Student: What is the most distinctive residue at this site?

Tutor: A tryptophan in a loop of the target, an ESAT-6-like protein from Rhodococcus. It sits at one end of a long, largely hydrophobic surface formed by helices. Every structure and outcome we discuss is a computed prediction, and none comes from an experiment.

Student: The target sequence is: MGSEPLSAVLEELHDLCRSTGRVADELARGLGSVQPDIERVADGWVGASGSAFDAHWESVCSRARVVTRELASIAVVLDQATRDYAKADDSVALRVSVLNLE

The starting binder, a 69-residue minibinder, is: SSSSSSSSSSSKKKKKALKKIEKKLKRAARLARKVIREQFDDPEEAEEVIEDFEESIEDLFEFLREVFA

Predicted structure:
Amino acid sequence: MGSEPLSAVLEELHDLCRSTGRVADELARGLGSVQPDIERVADGWVGASGSAFDAHWESVCSRARVVTRELASIAVVLDQATRDYAKADDSVALRVSVLNLE
Amino acid sequence: SSSSSSSSSSSKKKKKALKKIEKKLKRAARLARKVIREQFDDPEEAEEVIEDFEESIEDLFEFLREVFA
């Protein structure tokens, strides 16, 4: 087993996993940080335009939840790949090709 | 008018809040897109999810531009 190829792959997978988790966190944090501003814009709005604004914001939040779920799915796959490489034999490069997270 | 701040002050606050919301949402969408594109060579399902999110943001701001045009 080439120690440098295996450890390099593990470092890449850990970095990708951290990066994915960080982006999911930034997405959630970004939505949360604008919520007070959303409420301020909606406050005092009446009638159809206020209801339309609320509907558009709810759509954004709903879509963001789907995106967060997709990011979590990516993180699970990366975590699994990391575990697989931690147990991998000397053929890490061939295993990476087979286990590619495409 | 009961507000001593004058009427135009409220509209300015809403426009400022809208710009802040737009900036943060677009940044969040851009970061999510980058991760999804980098993790998959061509994950069409994941890209559809991101496109739907970006579209919902665009729809929101298209509406807001009409209201504050």

How do they fit together?

Tutor: The binder lays two helices along that surface. Its first runs from target V41 past V34 and L27 to I74. Its second runs back past target V67, V60 and F53 to the tryptophan, W45. Each trial makes a swap in the best design so far, the parent sequence, and is compared with it.

Student: The first trial is F40→Q. Binder F40, in the loop between the helices, rests against target I74. What happens?

Tutor: The swap is predicted to impair binding severely, and no reliable bound arrangement emerges. A polar amide probably cannot replace the ring as a hydrophobic cover for I74. F40 stays.

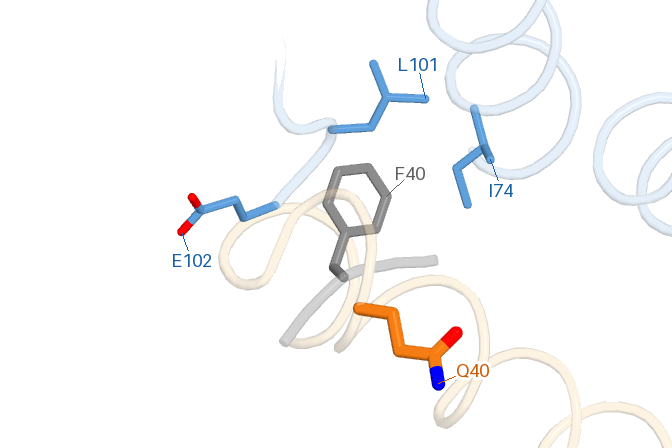
F40→Q laid onto the earlier design's pose near I74, L101 and E102, with the old side chain gray, the new one orange and target residues blue. These views use one predicted model apiece and draw its polar contacts as dashes; the discussion ignores those that don't recur across predictions.

Student: What about V67→E? That valine, near the end of the binder's second helix, touches target W45.

Tutor: It is computed to be favorable, so E67 joins the parent sequence. The glutamate still lies against W45. Its methylene groups may preserve the packing while its charge reaches water, and it suits a helix better than valine does.

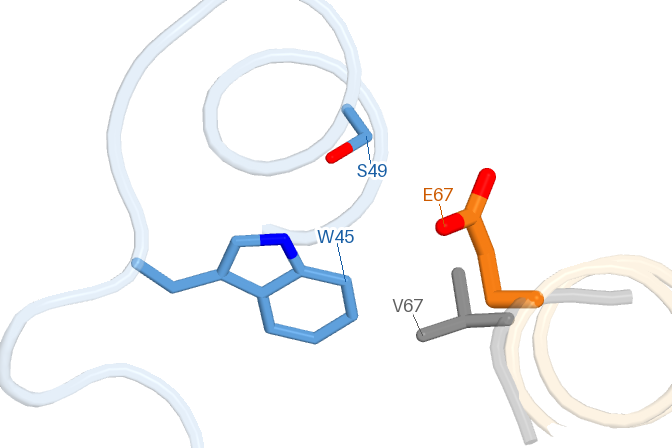
V67→E beside target W45 and S49.

Student: And K13→R, in the first helix, where the lysine has no lasting contact with the target?

Tutor: It scores about level with the parent sequence and is not kept. Arginine finds no steady partner either, although binder F63 picks up target S49. Trading one positive side chain for another away from the interface seems to matter little.

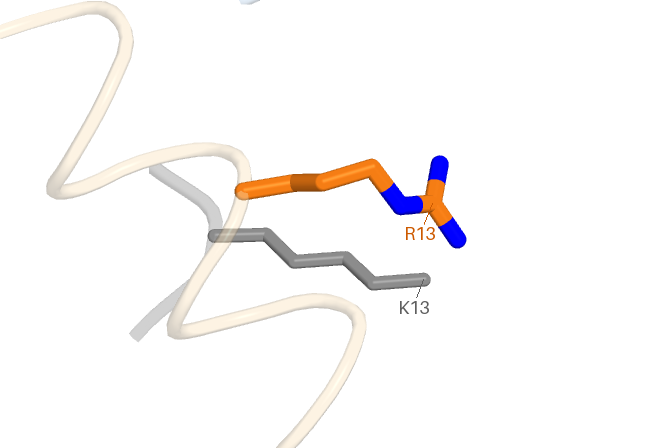
K13→R, with no target residue close enough to be drawn.

Student: Binder F63, in the second helix, sits against target W45, A52, F53 and H56. How does F63→E fare?

Tutor: Far below the parent sequence, with no dependable placement on the target. The likely cause is that a ring fitting among aromatic neighbors gives way to a carboxylate, which is costly to take out of water. F63 remains.

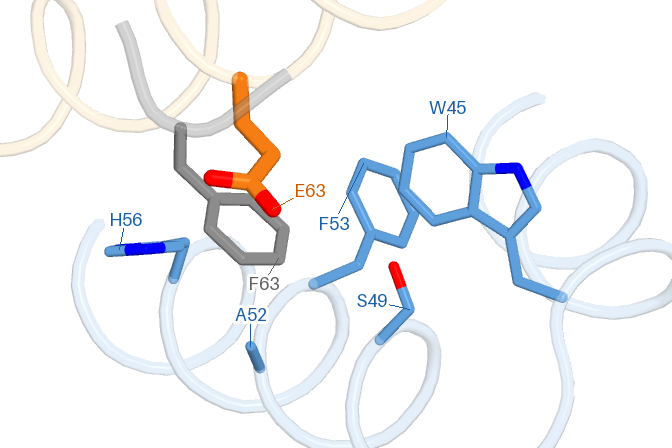
F63→E among target W45, S49, A52, F53 and H56.

Student: Earlier in that helix, V49 meets target V66 and V67. What does V49→I do?

Tutor: Predicted binding is essentially unchanged, and valine stays. Isoleucine touches the same two valines, while binder D52 gains target R63 and binder F68 gains target V41. Either branched hydrophobic side chain appears to serve this patch.

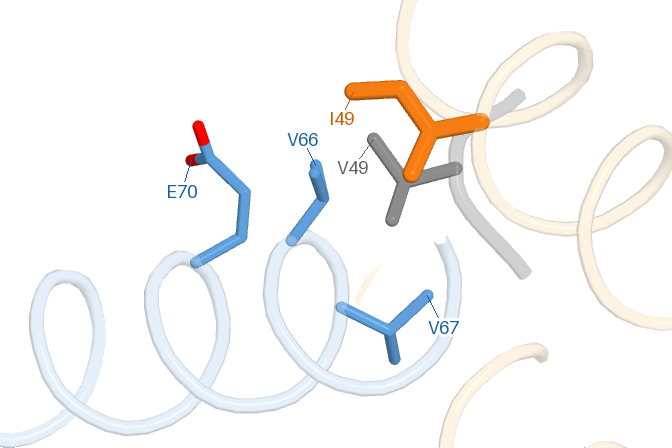
V49→I near target V66, V67 and E70.

Student: Q39, at the end of the binder's first helix, leans on target I74. What comes of Q39→N?

Tutor: The swap is computed to be neutral and is left behind. Asparagine trades I74 for target L16 and a hydrogen bond to target T20, and binder K20 packs against target D37. The gains and the loss may simply cancel.

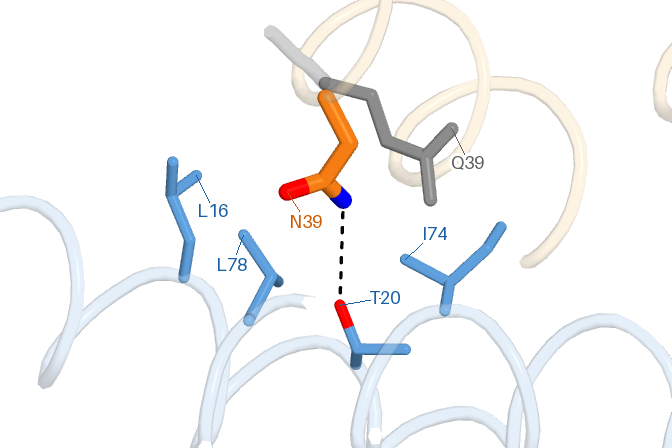
Q39→N with target L16, T20, I74 and L78.

Student: Now A28→L. This alanine, midway along the first helix, touches target L27.

Tutor: Leucine is predicted to improve binding and is carried forward with E67. It keeps L27 and reaches target G30. Glycine has no side chain, so it plausibly leaves a hollow that leucine fills better than alanine. Elsewhere, binder L25 gains target W57 and binder F63 gains target S49.

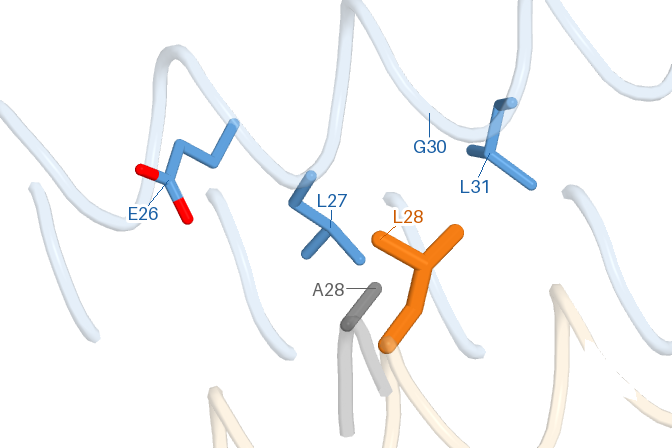
A28→L facing target E26, L27, G30 and L31.

Student: In this parent sequence, binder F63 contacts target W45, S49, A52, F53 and H56. What about F63→N?

Tutor: That is computed to be strongly unfavorable, so phenylalanine stays. Asparagine retains only H56, and contacts shift elsewhere along both helices. Since glutamate also fares badly here, charge alone is unlikely to be the explanation. Both swaps remove a broad hydrophobic face that this cluster seems to need.

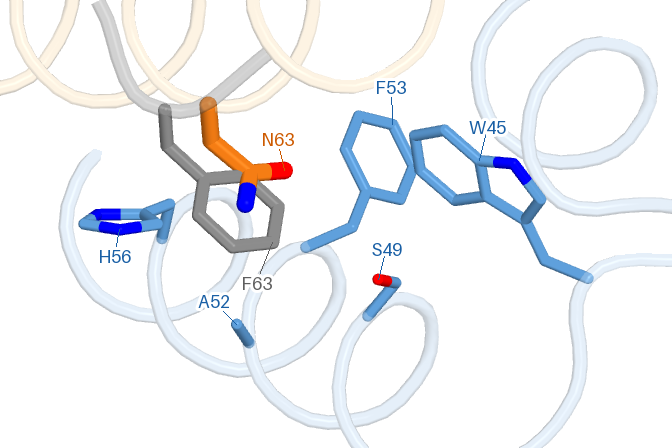
F63→N among target W45, S49, A52, F53 and H56.

Student: Binder D59, a turn earlier, only grazes target H56. How does D59→Y compare?

Tutor: It scores about the same and is not adopted. Tyrosine also just brushes H56. Some hydrophobic contacts appear elsewhere, while others are lost, including the salt bridge from binder K20 to target D37. An aromatic ring apparently adds little where it cannot settle against the target.

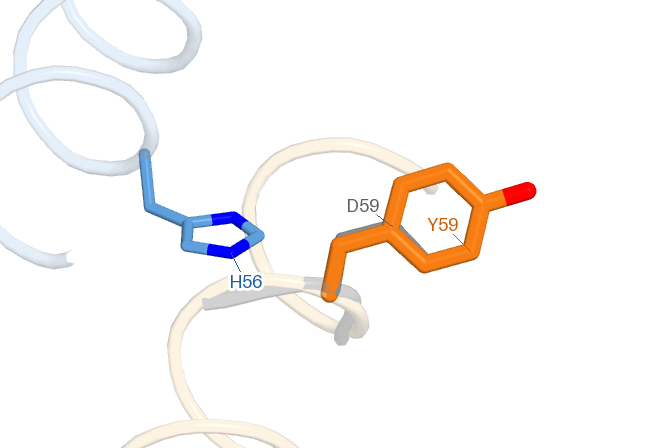
D59→Y beside target H56.

Student: What about D41→L, in the binder's loop? The aspartate makes no consistent target contact.

Tutor: Predicted binding hardly moves, and D41 stays. Leucine makes no consistent contact either. Binder Q39 gains a hydrogen bond to target T20, and binder V49 loses target E70. Sitting next to F40 does not seem to give this position a surface to cover.

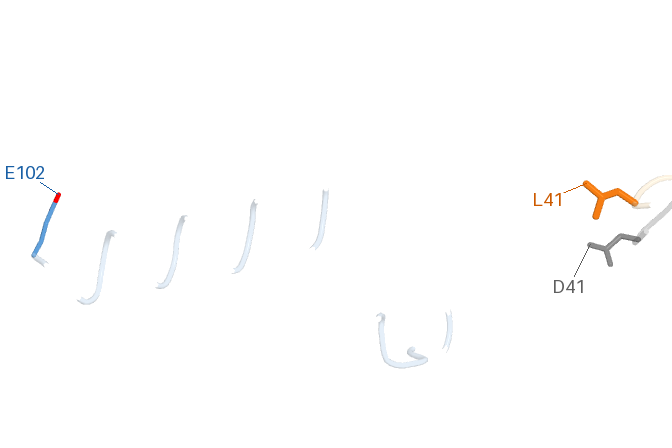
D41→L near target E102.

Student: Binder L60, in the second helix, nestles against target F53, H56 and V60. What is the result of L60→N?

Tutor: It scores far below the parent sequence, and the complex has no trustworthy predicted arrangement. Asparagine is near leucine in size, so I suspect its polarity, which is poorly suited to a phenyl ring and a valine. Its weaker helix preference may contribute. L60 is retained.

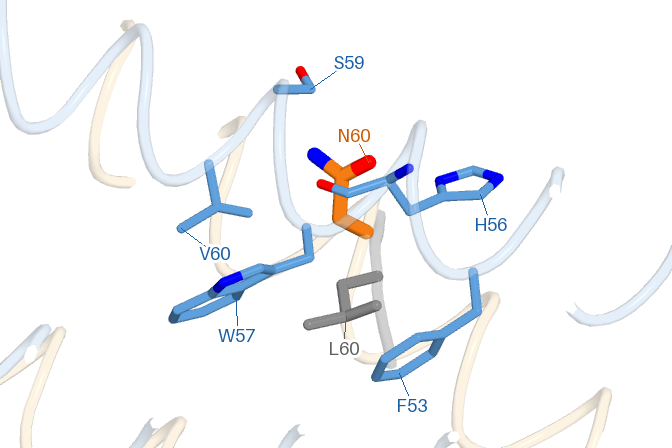
L60→N with target F53, H56, W57, S59 and V60.

Student: And L60→E, replacing the same leucine against target F53, H56 and V60?

Tutor: This is predicted to impair binding greatly, again leaving the binder's position uncertain, and is dropped. Glutamate forms helices readily, so helix preference cannot be the whole story. Burying a polar group probably costs too much here.

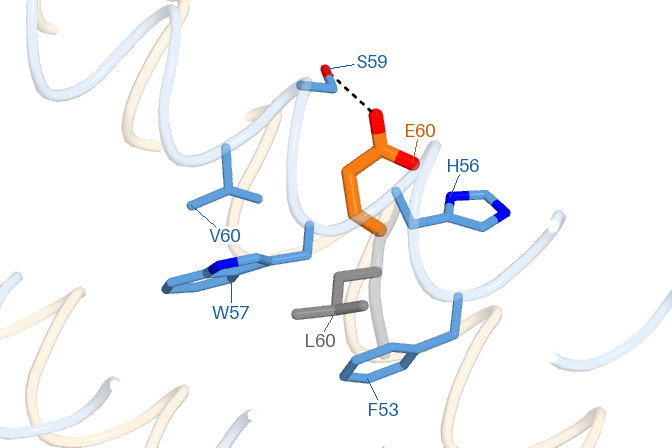
L60→E with target F53, H56, W57, S59 and V60.

Student: How about L60→K, at that same contact with target F53, H56 and V60?

Tutor: Lysine is computed to be very unfavorable too, with no convincing bound structure, so leucine stays. Neutral, negative and positive replacements all fare badly. The simplest inference is that this spot needs a hydrophobic side chain, and lysine's carbon stem cannot make up for its charged tip.

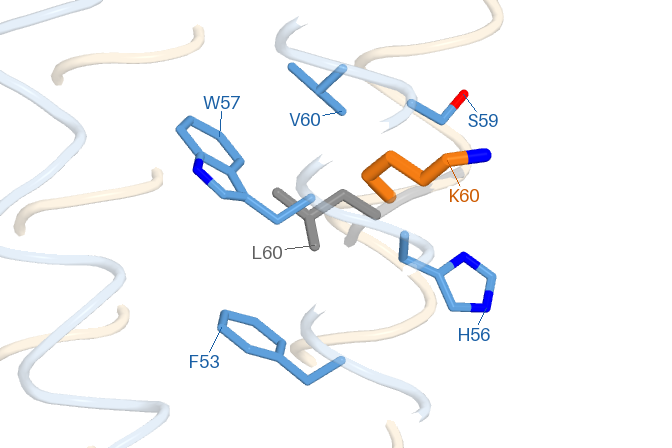
L60→K with target F53, H56, W57, S59 and V60.

Student: One turn along, binder L64 lies against target W45 and F53. What does L64→A do?

Tutor: It scores above the parent sequence, and A64 is carried forward with L28 and E67. Alanine only skims F53, while binder L60 gains target W57. Leucine may have crowded these rings, with the smaller residue letting its neighbors settle in. That is tentative, because the W57 contact also appears in trials that bring no predicted gain.

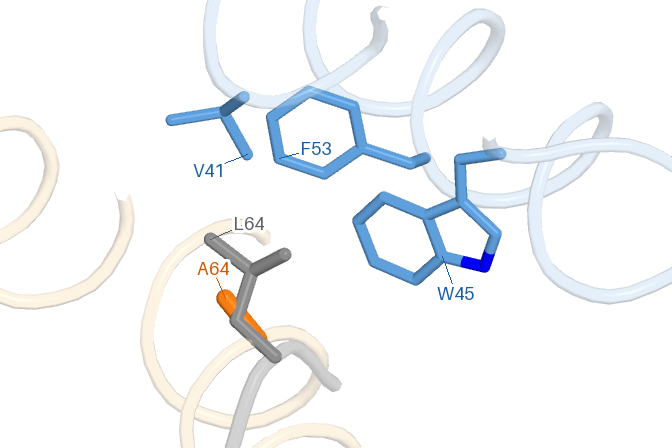
L64→A near target V41, W45 and F53.

Student: Binder I36, late in the first helix, touches target L71. What about I36→L?

Tutor: The computed effect is negligible, and isoleucine remains. Leucine keeps L71 and adds target E70, while binder I50 loses target V67. The two isomers seem to cover this patch about equally well.

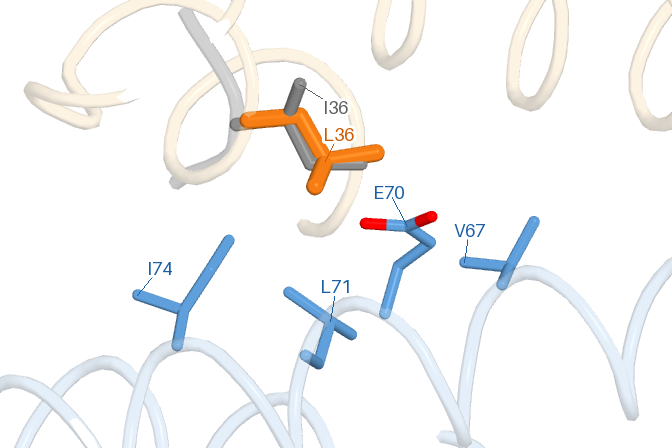
I36→L with target V67, E70, L71 and I74.

Student: Binder S56, in the middle of the second helix, sits against target V60. How does S56→M turn out?

Tutor: Methionine is predicted to impair binding markedly, so serine stays. The new side chain touches target S59 and R63 instead of V60, and binder I57 loses V60 as well. There may be room for only a small residue, so that a long one turns aside and disturbs the fit between the helices.

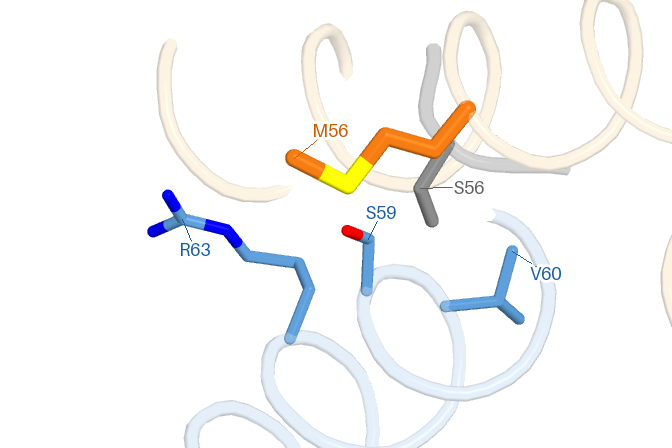
S56→M with target S59, V60 and R63.

Student: In the current parent sequence, Q39 reaches target L16, I74 and L78. What happens with Q39→V?

Tutor: Valine is computed to be favorable and is kept. It touches only I74, while binder K24 loses a hydrogen bond to target S33 and binder I57 loses target V60, so the contacts do not explain the gain. Perhaps a compact nonpolar group suits these hydrophobic surroundings better than an amide, which would fit asparagine's neutral result.

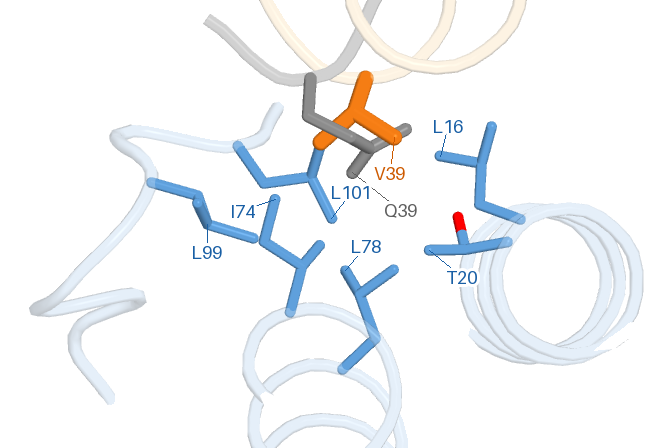
Q39→V with target L16, T20, I74, L78, L99 and L101.

Student: Which design comes out best overall?

Tutor: The one carrying A28→L/Q39→V/L64→A/V67→E. It scores far above the starting binder, and its interface is predicted with confidence.

Its sequence is: SSSSSSSSSSSKKKKKALKKIEKKLKRLARLARKVIREVFDDPEEAEEVIEDFEESIEDLFEFAREEFA

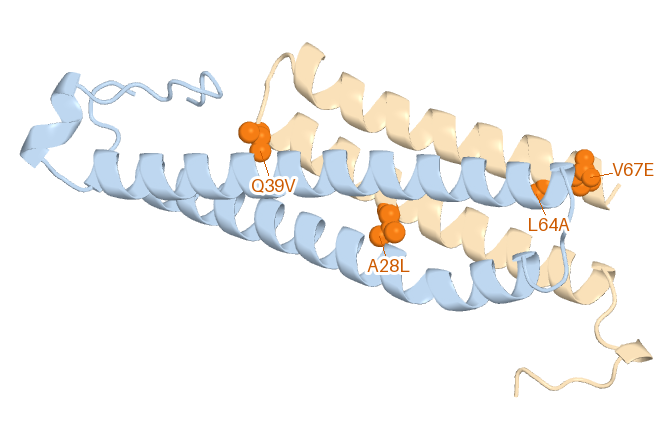
The whole final complex, with the target pale blue, the binder pale orange and the side chains that differ from the start as orange spheres.

Student: So what does this target want from a binder?

Tutor: The predictions favor hydrophobic anchors at both ends of the site. At one end, binder F63 fits among target W45, F53 and H56, with binder L60 beside it on target F53, H56 and V60. At the other, binder F40 covers target I74. Every polar replacement tried at these three positions is computed to be very costly.

Between the anchors, binder I21 covers target V34 and I38, binder F53 spans target L27, A64 and V67, and binder K20 and R27 form salt bridges with target D37 and E26. No trial tests those positions, so their importance is inferred from the structure alone.

Around this core, the predictions favor matching size to the available space: leucine at binder position 28 over target G30, valine at 39 beside target I74, alanine at 64 and a small serine at 56. Glutamate is favored over valine at 67, on the edge by target W45. Similar hydrophobic residues look interchangeable at 36 and 49, and the swaps at 13, 41 and 59, which scarcely reach the target, offer little. Above all, the predictions favor keeping polar groups out of the three anchors and avoiding a long side chain opposite target V60 at position 56.